Mutating a minibinder against phage antitermination protein Q

Target, antitermination protein Q from Hahella, possibly a single domain: MTDSILLDVTRDWLVRYGRWVRAGGVLPRFERVETCLDDYDGSELLTDDQALIVDKALALLSRVQPFEGKAIKWAYIDRREIRVIARDLGRSYGAARELLRMGECIMSGLLQPHLPTHLLVDRVRNGR

Starting binder, 64 residues: MDEEIIKELKENPDIFSLVEQVMYLKYMKEKGMEKELKELLEKAEKNKYSAYFIKQIRKVIEEP

This is the structural model for those sequences.
Amino acid sequence: MTDSILLDVTRDWLVRYGRWVRAGGVLPRFERVETCLDDYDGSELLTDDQALIVDKALALLSRVQPFEGKAIKWAYIDRREIRVIARDLGRSYGAARELLRMGECIMSGLLQPHLPTHLLVDRVRNGR
Amino acid sequence: MDEEIIKELKENPDIFSLVEQVMYLKYMKEKGMEKELKELLEKAEKNKYSAYFIKQIRKVIEEP
């Protein structure tokens, strides 16, 4: 598997997870406010089950790699730009970008078993 | 749900998923732990915990 394909799908899931969180998906169903879903393609919405998988994976990332976990949460939930993340961490732009990249790589490994099967076929074809 | 979980929520909420964080905050509210929730909010603001977590604590405190 090329890491770029897995990483692209992972980033897509993280974007959709952030959308799910901001839309109140974390709340019990009866407390959810109906959201204006700005979604041209309904297939880009995470189901509650998919979002819960990401949510748990992100907690695990945060336990093992706290700064990477924080960078992911700020980038994808709060939608902070990398320069803002860098400032909030007291780090250079490049260091913050690397923390985010490493967080994304770790998340790709954690999410891999749950991703669509056709992407796993690319992994076999392209090697590790 | 138990005292160990509430302690960890105060000390290091990031180890919990966001769903768990909200669930534990609502549990504290259901059990009438208003003082503990206010103390948690103060700690979260002083130590600059995540903005999302702080917002959820405030929401839970303000619920009837």
């Amino acid at each position: 598997m090329t890491d770029s394909i897995l990483l692209d799908v992972t980033r897509d899931w993280l974007v959709r997870y952030g959308r799910w969180v901001r839309a109140g998906g974390v709340l019990p169903r009866f407390e959810r406010v109906e959201t204006c879903l700005d979604d041209y393609d309904g297939s880009e919405l995470l189901t509650d089950d998919q979002a819960l998988i990401v949510d748990k994976a992100l907690a695990l990332l945060s336990r093992v790699q706290p700064f990477e976990g924080k960078a992911i949460k700020w980038a994808y939930i709060d939608r902070r730009e990398i320069r803002v993340i860098a400032r909030d961490l007291g780090r250079s732009y490049g260091a913050a970008r690397e923390l985010l990249r490493m967080g994304e790589c770790i998340m790709s490994g954690l999410l891999q078993p749950h991703l669509p099967t056709h992407l796993l076929v690319d992994r076999v074809r392209n090697g590790r | 749900m138990d005292e160990e979980i509430i302690k960890e929520l105060k000390e290091n909420p990031d180890i919990f998923s966001l769903v768990e964080q909200v669930m534990y905050l609502k549990y504290m509210k259901e059990k009438g732990m208003e003082k503990e929730l206010k103390e948690l909010l103060e700690k979260a603001e002083k130590n600059k915990y995540s903005a999302y977590f702080i917002k959820q604590i405030r929401k839970v405190i303000e619920e009837p």

All structures and outcomes here come from computer prediction, and real binding may differ.

The site mixes nonpolar and charged side chains. At the start, binder L18, V19 and V22 in helix 2, with Y52 in helix 4, cover target V21, V26 and L52. The backbone of binder L18 and V19 hydrogen-bonds to target D55, and that of I15 to target R63. Salt bridges join binder D14 to target K70 and K73, and binder K26 to target E31. Mutations are always in the binder, and the starting design is the first running best.

1. Benchmarked against the running best, Y52L ranks lower for predicted binding. The tyrosine in helix 4 rests against target V21, and with leucine the model cannot place the binder reliably. Nonpolar character alone seems insufficient here, and Y52 stays.

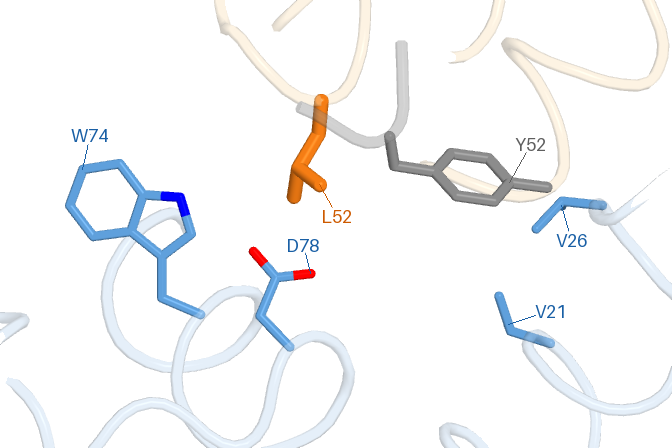
Y52L near target V21, V26, W74 and D78, with the old side chain gray, the new one orange and the target blue. Throughout, dashed lines are the polar contacts of just the one model drawn; the text follows the consensus of the predictions, so the two can differ.

2. Q56W leaves predicted affinity about as it is. The helix 4 glutamine only grazes target L27, whereas tryptophan lies against it. Binder S50 also gains a hydrogen bond to target D78, and Y52 reaches target R22. Added contact need not bring added affinity, and the mutation is dropped.

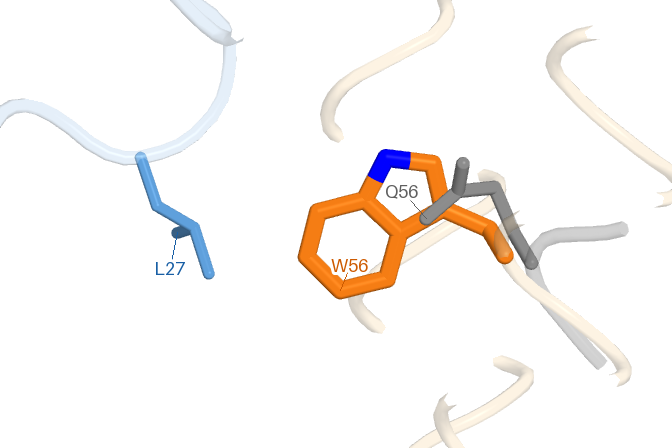
Q56W beside target L27.

3. The L18V+V19I+K26E+E63K mutant is expected to bind less strongly than the running best. It has no dependable pose and is discarded. L18V and V19I reshape the nonpolar face of helix 2, K26E puts an acid where lysine paired with target E31, and position 63 had no lasting contact. Charge repulsion is plausible, but no mutation is isolated.

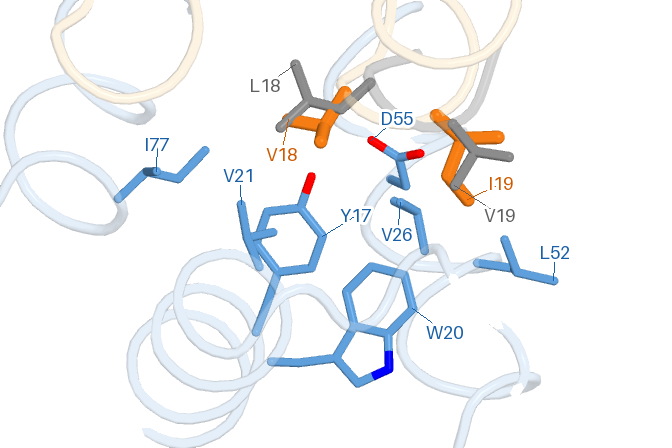
L18V and V19I among target W20, V21, V26, L52 and D55.

4. Once I15G+L18R+Q56G+E63D is introduced, modelled binding is about the same. The binder shifts on the target. G15 and R18 keep their backbone bonds, but packing on target R63, V26 and D55 is lost, and positions 56 and 63 make no lasting contact. New hydrogen bonds from binder K48 to target W74 and binder S50 to target D78 may compensate. The set is not kept.

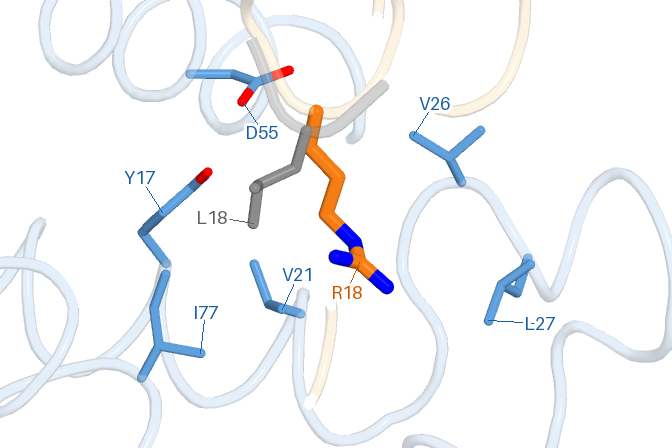
L18R near target V21, V26, D55 and I77.

5. V19S underperforms the running best in predicted binding. Valine sits against target L52 while its backbone bonds to target D55, and the serine mutant has no reliable pose. A small polar side chain probably covers this greasy spot poorly, so V19 stays.

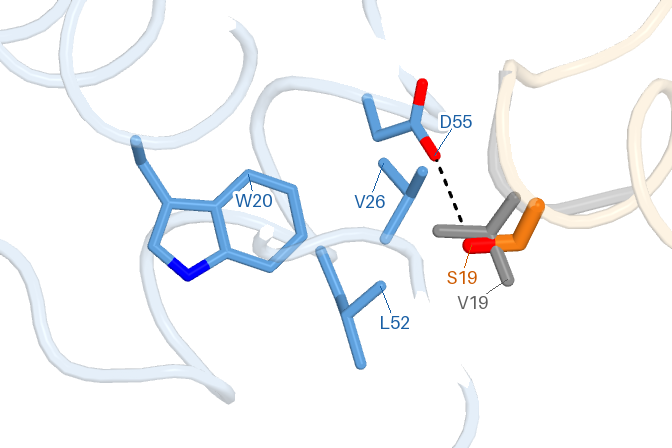
V19S near target W20, V26, L52 and D55.

6. L18R alone greatly weakens predicted binding. Leucine nestles against target V21, V26 and D55, and with arginine no trustworthy pose emerges. A long, charged side chain likely fits badly here unless the binder shifts, as it does in mutant 4. The mutation is rejected.

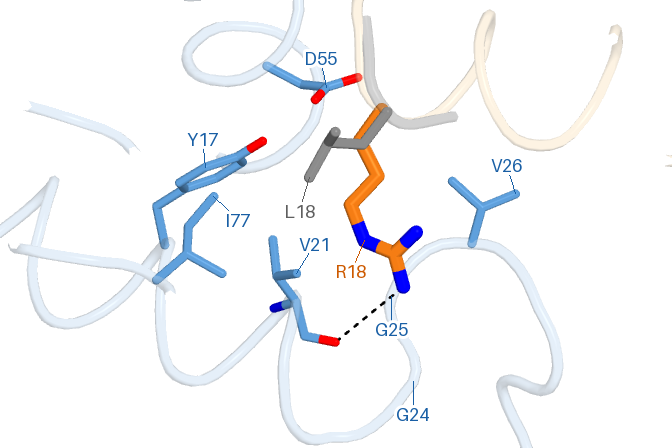
L18R beside target Y17, V21, V26 and D55.

7. Against the running best, I15D+S17H ranks far lower for predicted binding. In the loop before helix 2, I15 leans on target R63 and S17 on target D55. An acid might seem a natural partner for arginine, yet the model finds no convincing complex. Either mutation could be responsible, and both are dropped.

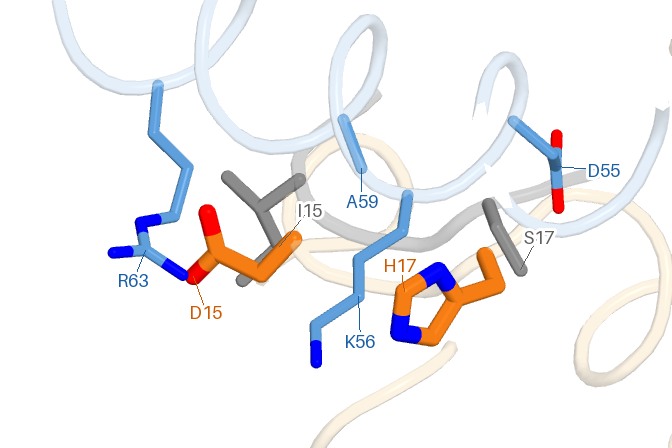
I15D and S17H near target D55, K56, A59 and R63.

8. A51K improves predicted affinity. The alanine in helix 4 has no lasting contact, while lysine lies against target D78 and hydrogen-bonds to it through the backbone. A positive charge near this acid may also help, although no salt bridge is seen. This mutant becomes the running best.

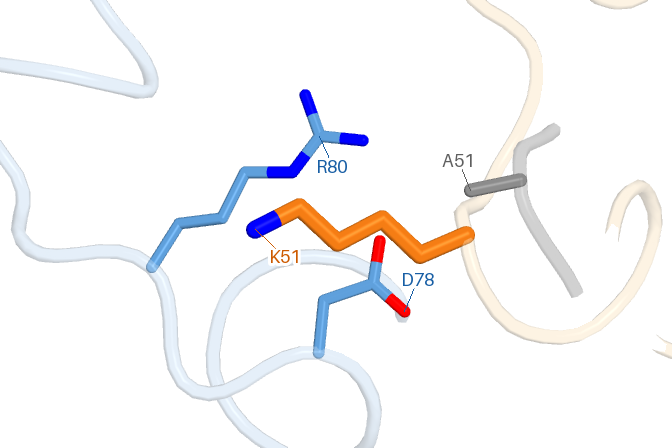
A51K beside target D78 and R80.

9. The I15Q+L18P+M28L+Y52N mutant is expected to bind more strongly than the running best. P18 gives up leucine's contacts with target V26 and D55 but keeps V21 and reaches I77. N52 leaves target V21 and V26 for I77 and a backbone bond to D78. Q15 only brushes the target, and L28 has no steady contact.

Nearby, binder F16 gains a backbone bond to target K73 and binder S17 a hydrogen bond to target D55, while binder D14 loses its bridge to K73. The gain belongs to the whole set, and all four mutations are carried forward.

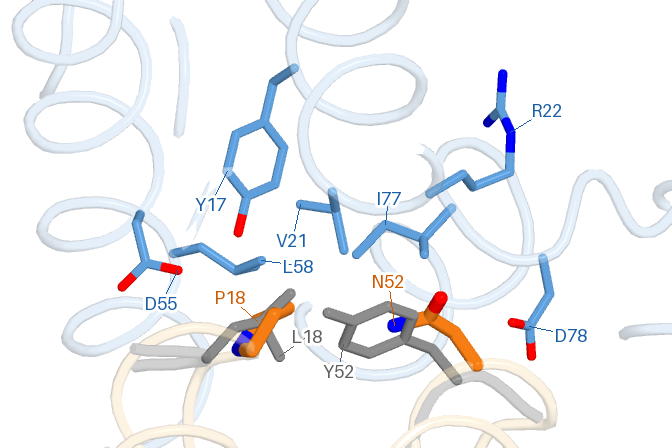
L18P and Y52N among target V21, D55, L58, I77 and D78.

10. Once P18V is introduced, the binder is predicted to be weaker. Valine keeps target V21 and restores the backbone bond to target D55, but loses target I77. Binder V19 also slips off target W20, although binder K48 bonds to target W74. Proline often suits the start of a helix, and its compact ring may seat this one better. P18 stays.

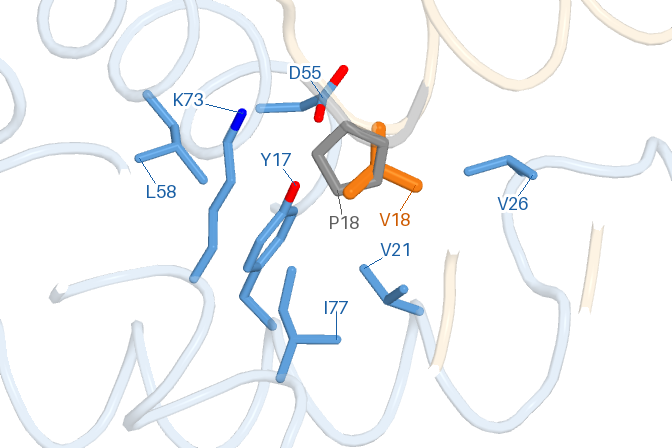
P18V near target V21, D55, L58 and I77.

11. V60A far outperforms the running best in predicted binding. Neither residue at this helix 4 position makes steady target contact, yet binder D14 regains its salt bridge to target K73 and binder K48 gains a backbone bond to target W74. Alanine favors helices and may let the fold settle differently, but the contacts do not establish a cause. A60 is carried forward.

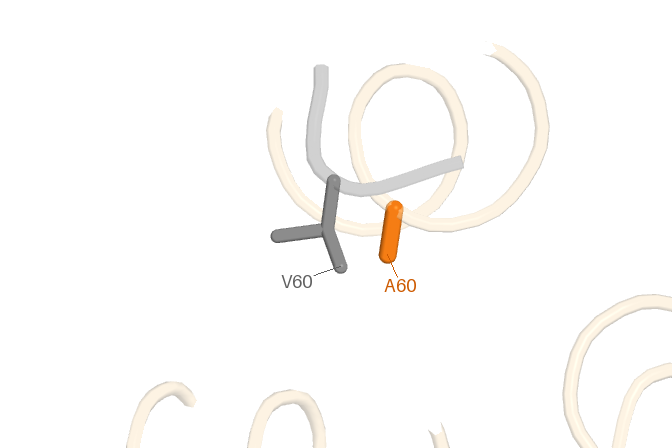
V60A, with no target residue close enough to draw.

12. E34I+N52Y strengthens predicted binding. The returning tyrosine keeps asparagine's contacts with target I77 and D78 and adds V21, while position 34 in helix 3 has no lasting contact before or after. Binder N47 gains a backbone bond to target K70, and binder S50 loses its bond to target D78. The ring is a tempting explanation, but its share is not isolated. Both mutations are kept.

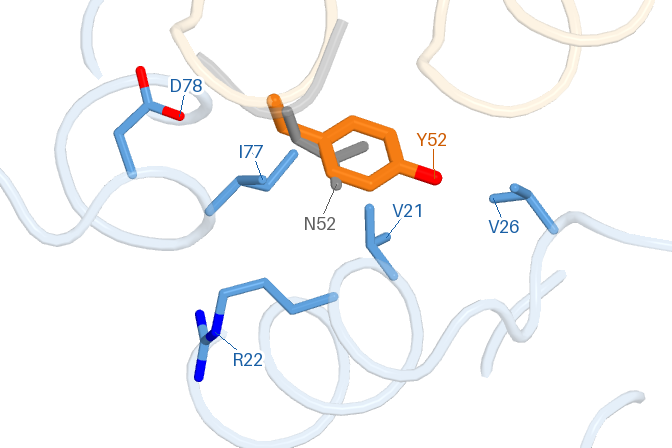
N52Y among target V21, R22, V26, I77 and D78.

13. Benchmarked against the running best, Y49S+S50Y ranks far lower for predicted binding. Both original loop residues only skim the target. S49 still does, while Y50 presses on target K73, W74, I77 and D78. Binder D14 and K26 lose salt bridges to target K73 and E31, and binder F16 leaves target R63. The new ring may pry other contacts apart, though Y49S could also matter. Neither is kept.

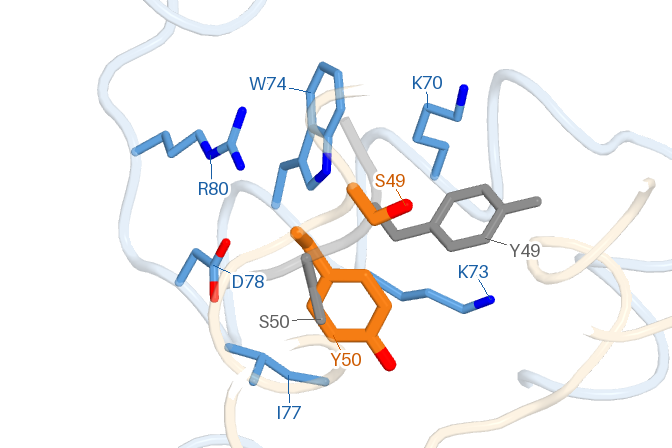
Y49S and S50Y near target K73, W74, I77, D78 and R80.

14. N47S+S50F+K51E+Y52F weakens predicted affinity. S47 loses the backbone bond to target K70, and F50 lies against target K73, I77 and D78. E51 keeps the backbone bond to D78 but loses the packing, and brings like charges together. F52 retains tyrosine's contacts, while binder K48 loses its bond to target W74. With several possible causes, the whole set is dropped.

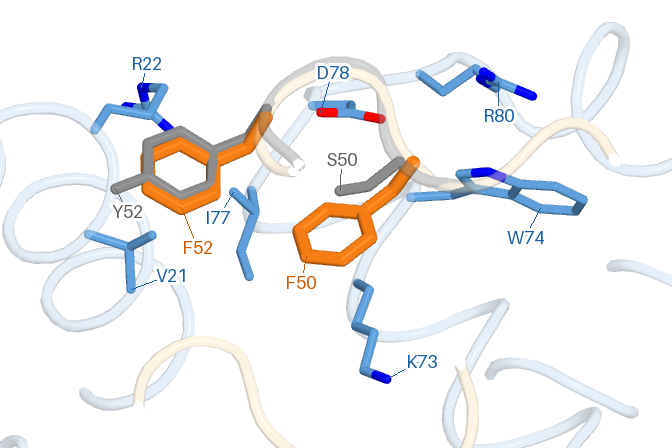
S50F and Y52F near target V21, K73, I77 and D78.

15. The S17H mutant is expected to bind far less strongly than the running best. Serine hydrogen-bonds to target D55 and fits closely against D55 and A59, whereas histidine yields no reliable pose. The ring is probably too large for this space, which would also fit mutant 7. S17 stays.

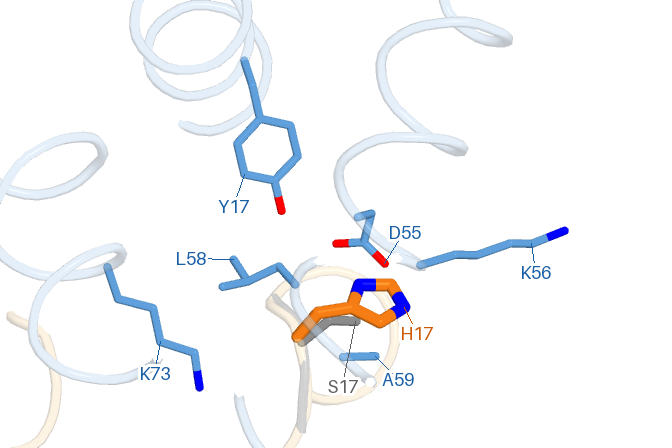
S17H, laid onto the earlier design's pose, near target D55, K56, L58 and A59.

16. Once V22L is introduced, modelled binding is neither clearly tighter nor weaker. Valine in helix 2 touches target V26, but leucine makes no steady contact. Binder V19 also leaves target V26, and binder K26 loses its bridge to target E31. These contacts appear dispensable here, but nothing is gained and V22 stays.

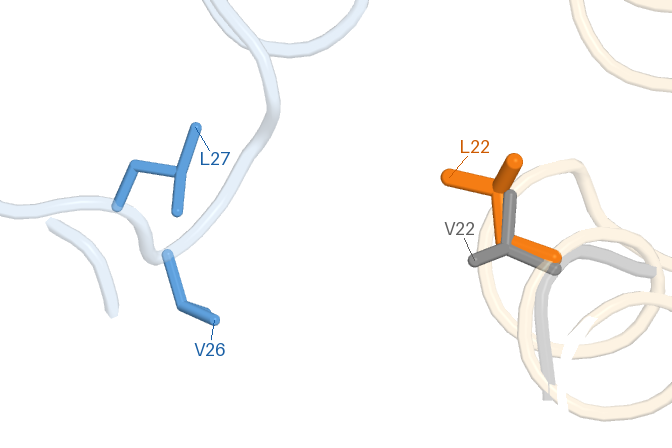
V22L beside target V26 and L27.

17. Y52D performs much like the running best in predicted binding. Aspartate keeps target I77 but loses V21 and the backbone bond to D78, while binder Q15 picks up target P66. The ring is therefore not essential in this background. The contacts do not explain why aspartate is tolerated when leucine, in the starting design, is not. Y52 stays.

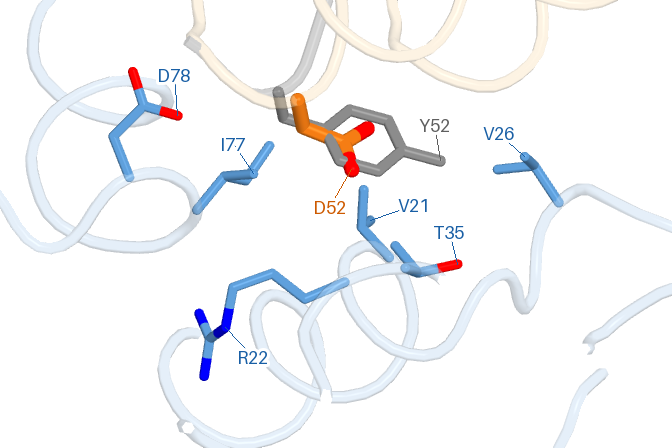
Y52D near target V21, R22, I77 and D78.

The best design is mutant 12, which carries I15Q+L18P+M28L+E34I+A51K+V60A relative to the start. It has a confidently modelled interface and is predicted to bind far better than the starting design.

Its sequence: MDEEIIKELKENPDQFSPVEQVMYLKYLKEKGMIKELKELLEKAEKNKYSKYFIKQIRKAIEEP

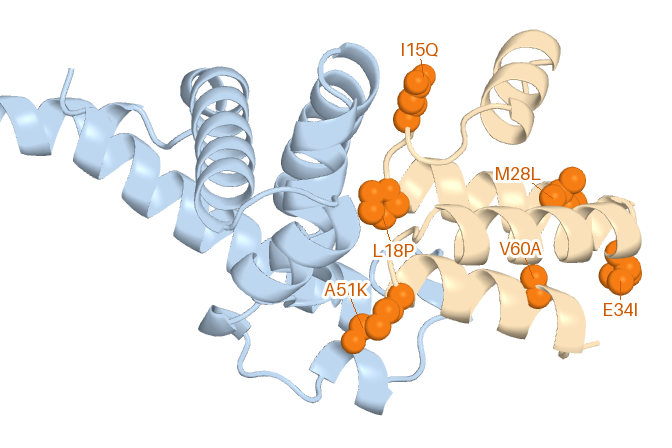
The whole final complex, with the target pale blue, the binder pale orange and side chains that differ from the start as orange spheres.

For this target, the predictions favor a compact nonpolar core at the start of binder helix 2: proline at 18 against target V21, L58 and I77, and valine at 19 against target W20 and V26. Just before it, a small serine at 17 hydrogen-bonds to target D55. In helix 4 they favor lysine at 51 beside target D78, and alanine at 60, away from the interface. Tyrosine at 52 spans target V21 and I77, though aspartate does about as well.

Around this core, complementary charges pair binder D14 with target K70 and K73, binder E20 with target R63, binder K26 with target E31, and binder K48 with target D88. None of these pairs is tested by a single mutation.

The predictions disfavor histidine at 17, valine or a lone arginine substitution at 18, serine at 19 and, in the starting background, leucine at 52. Aromatic rings at 50 and acids at 26 or 51 also deserve caution, although they appear only alongside other mutations.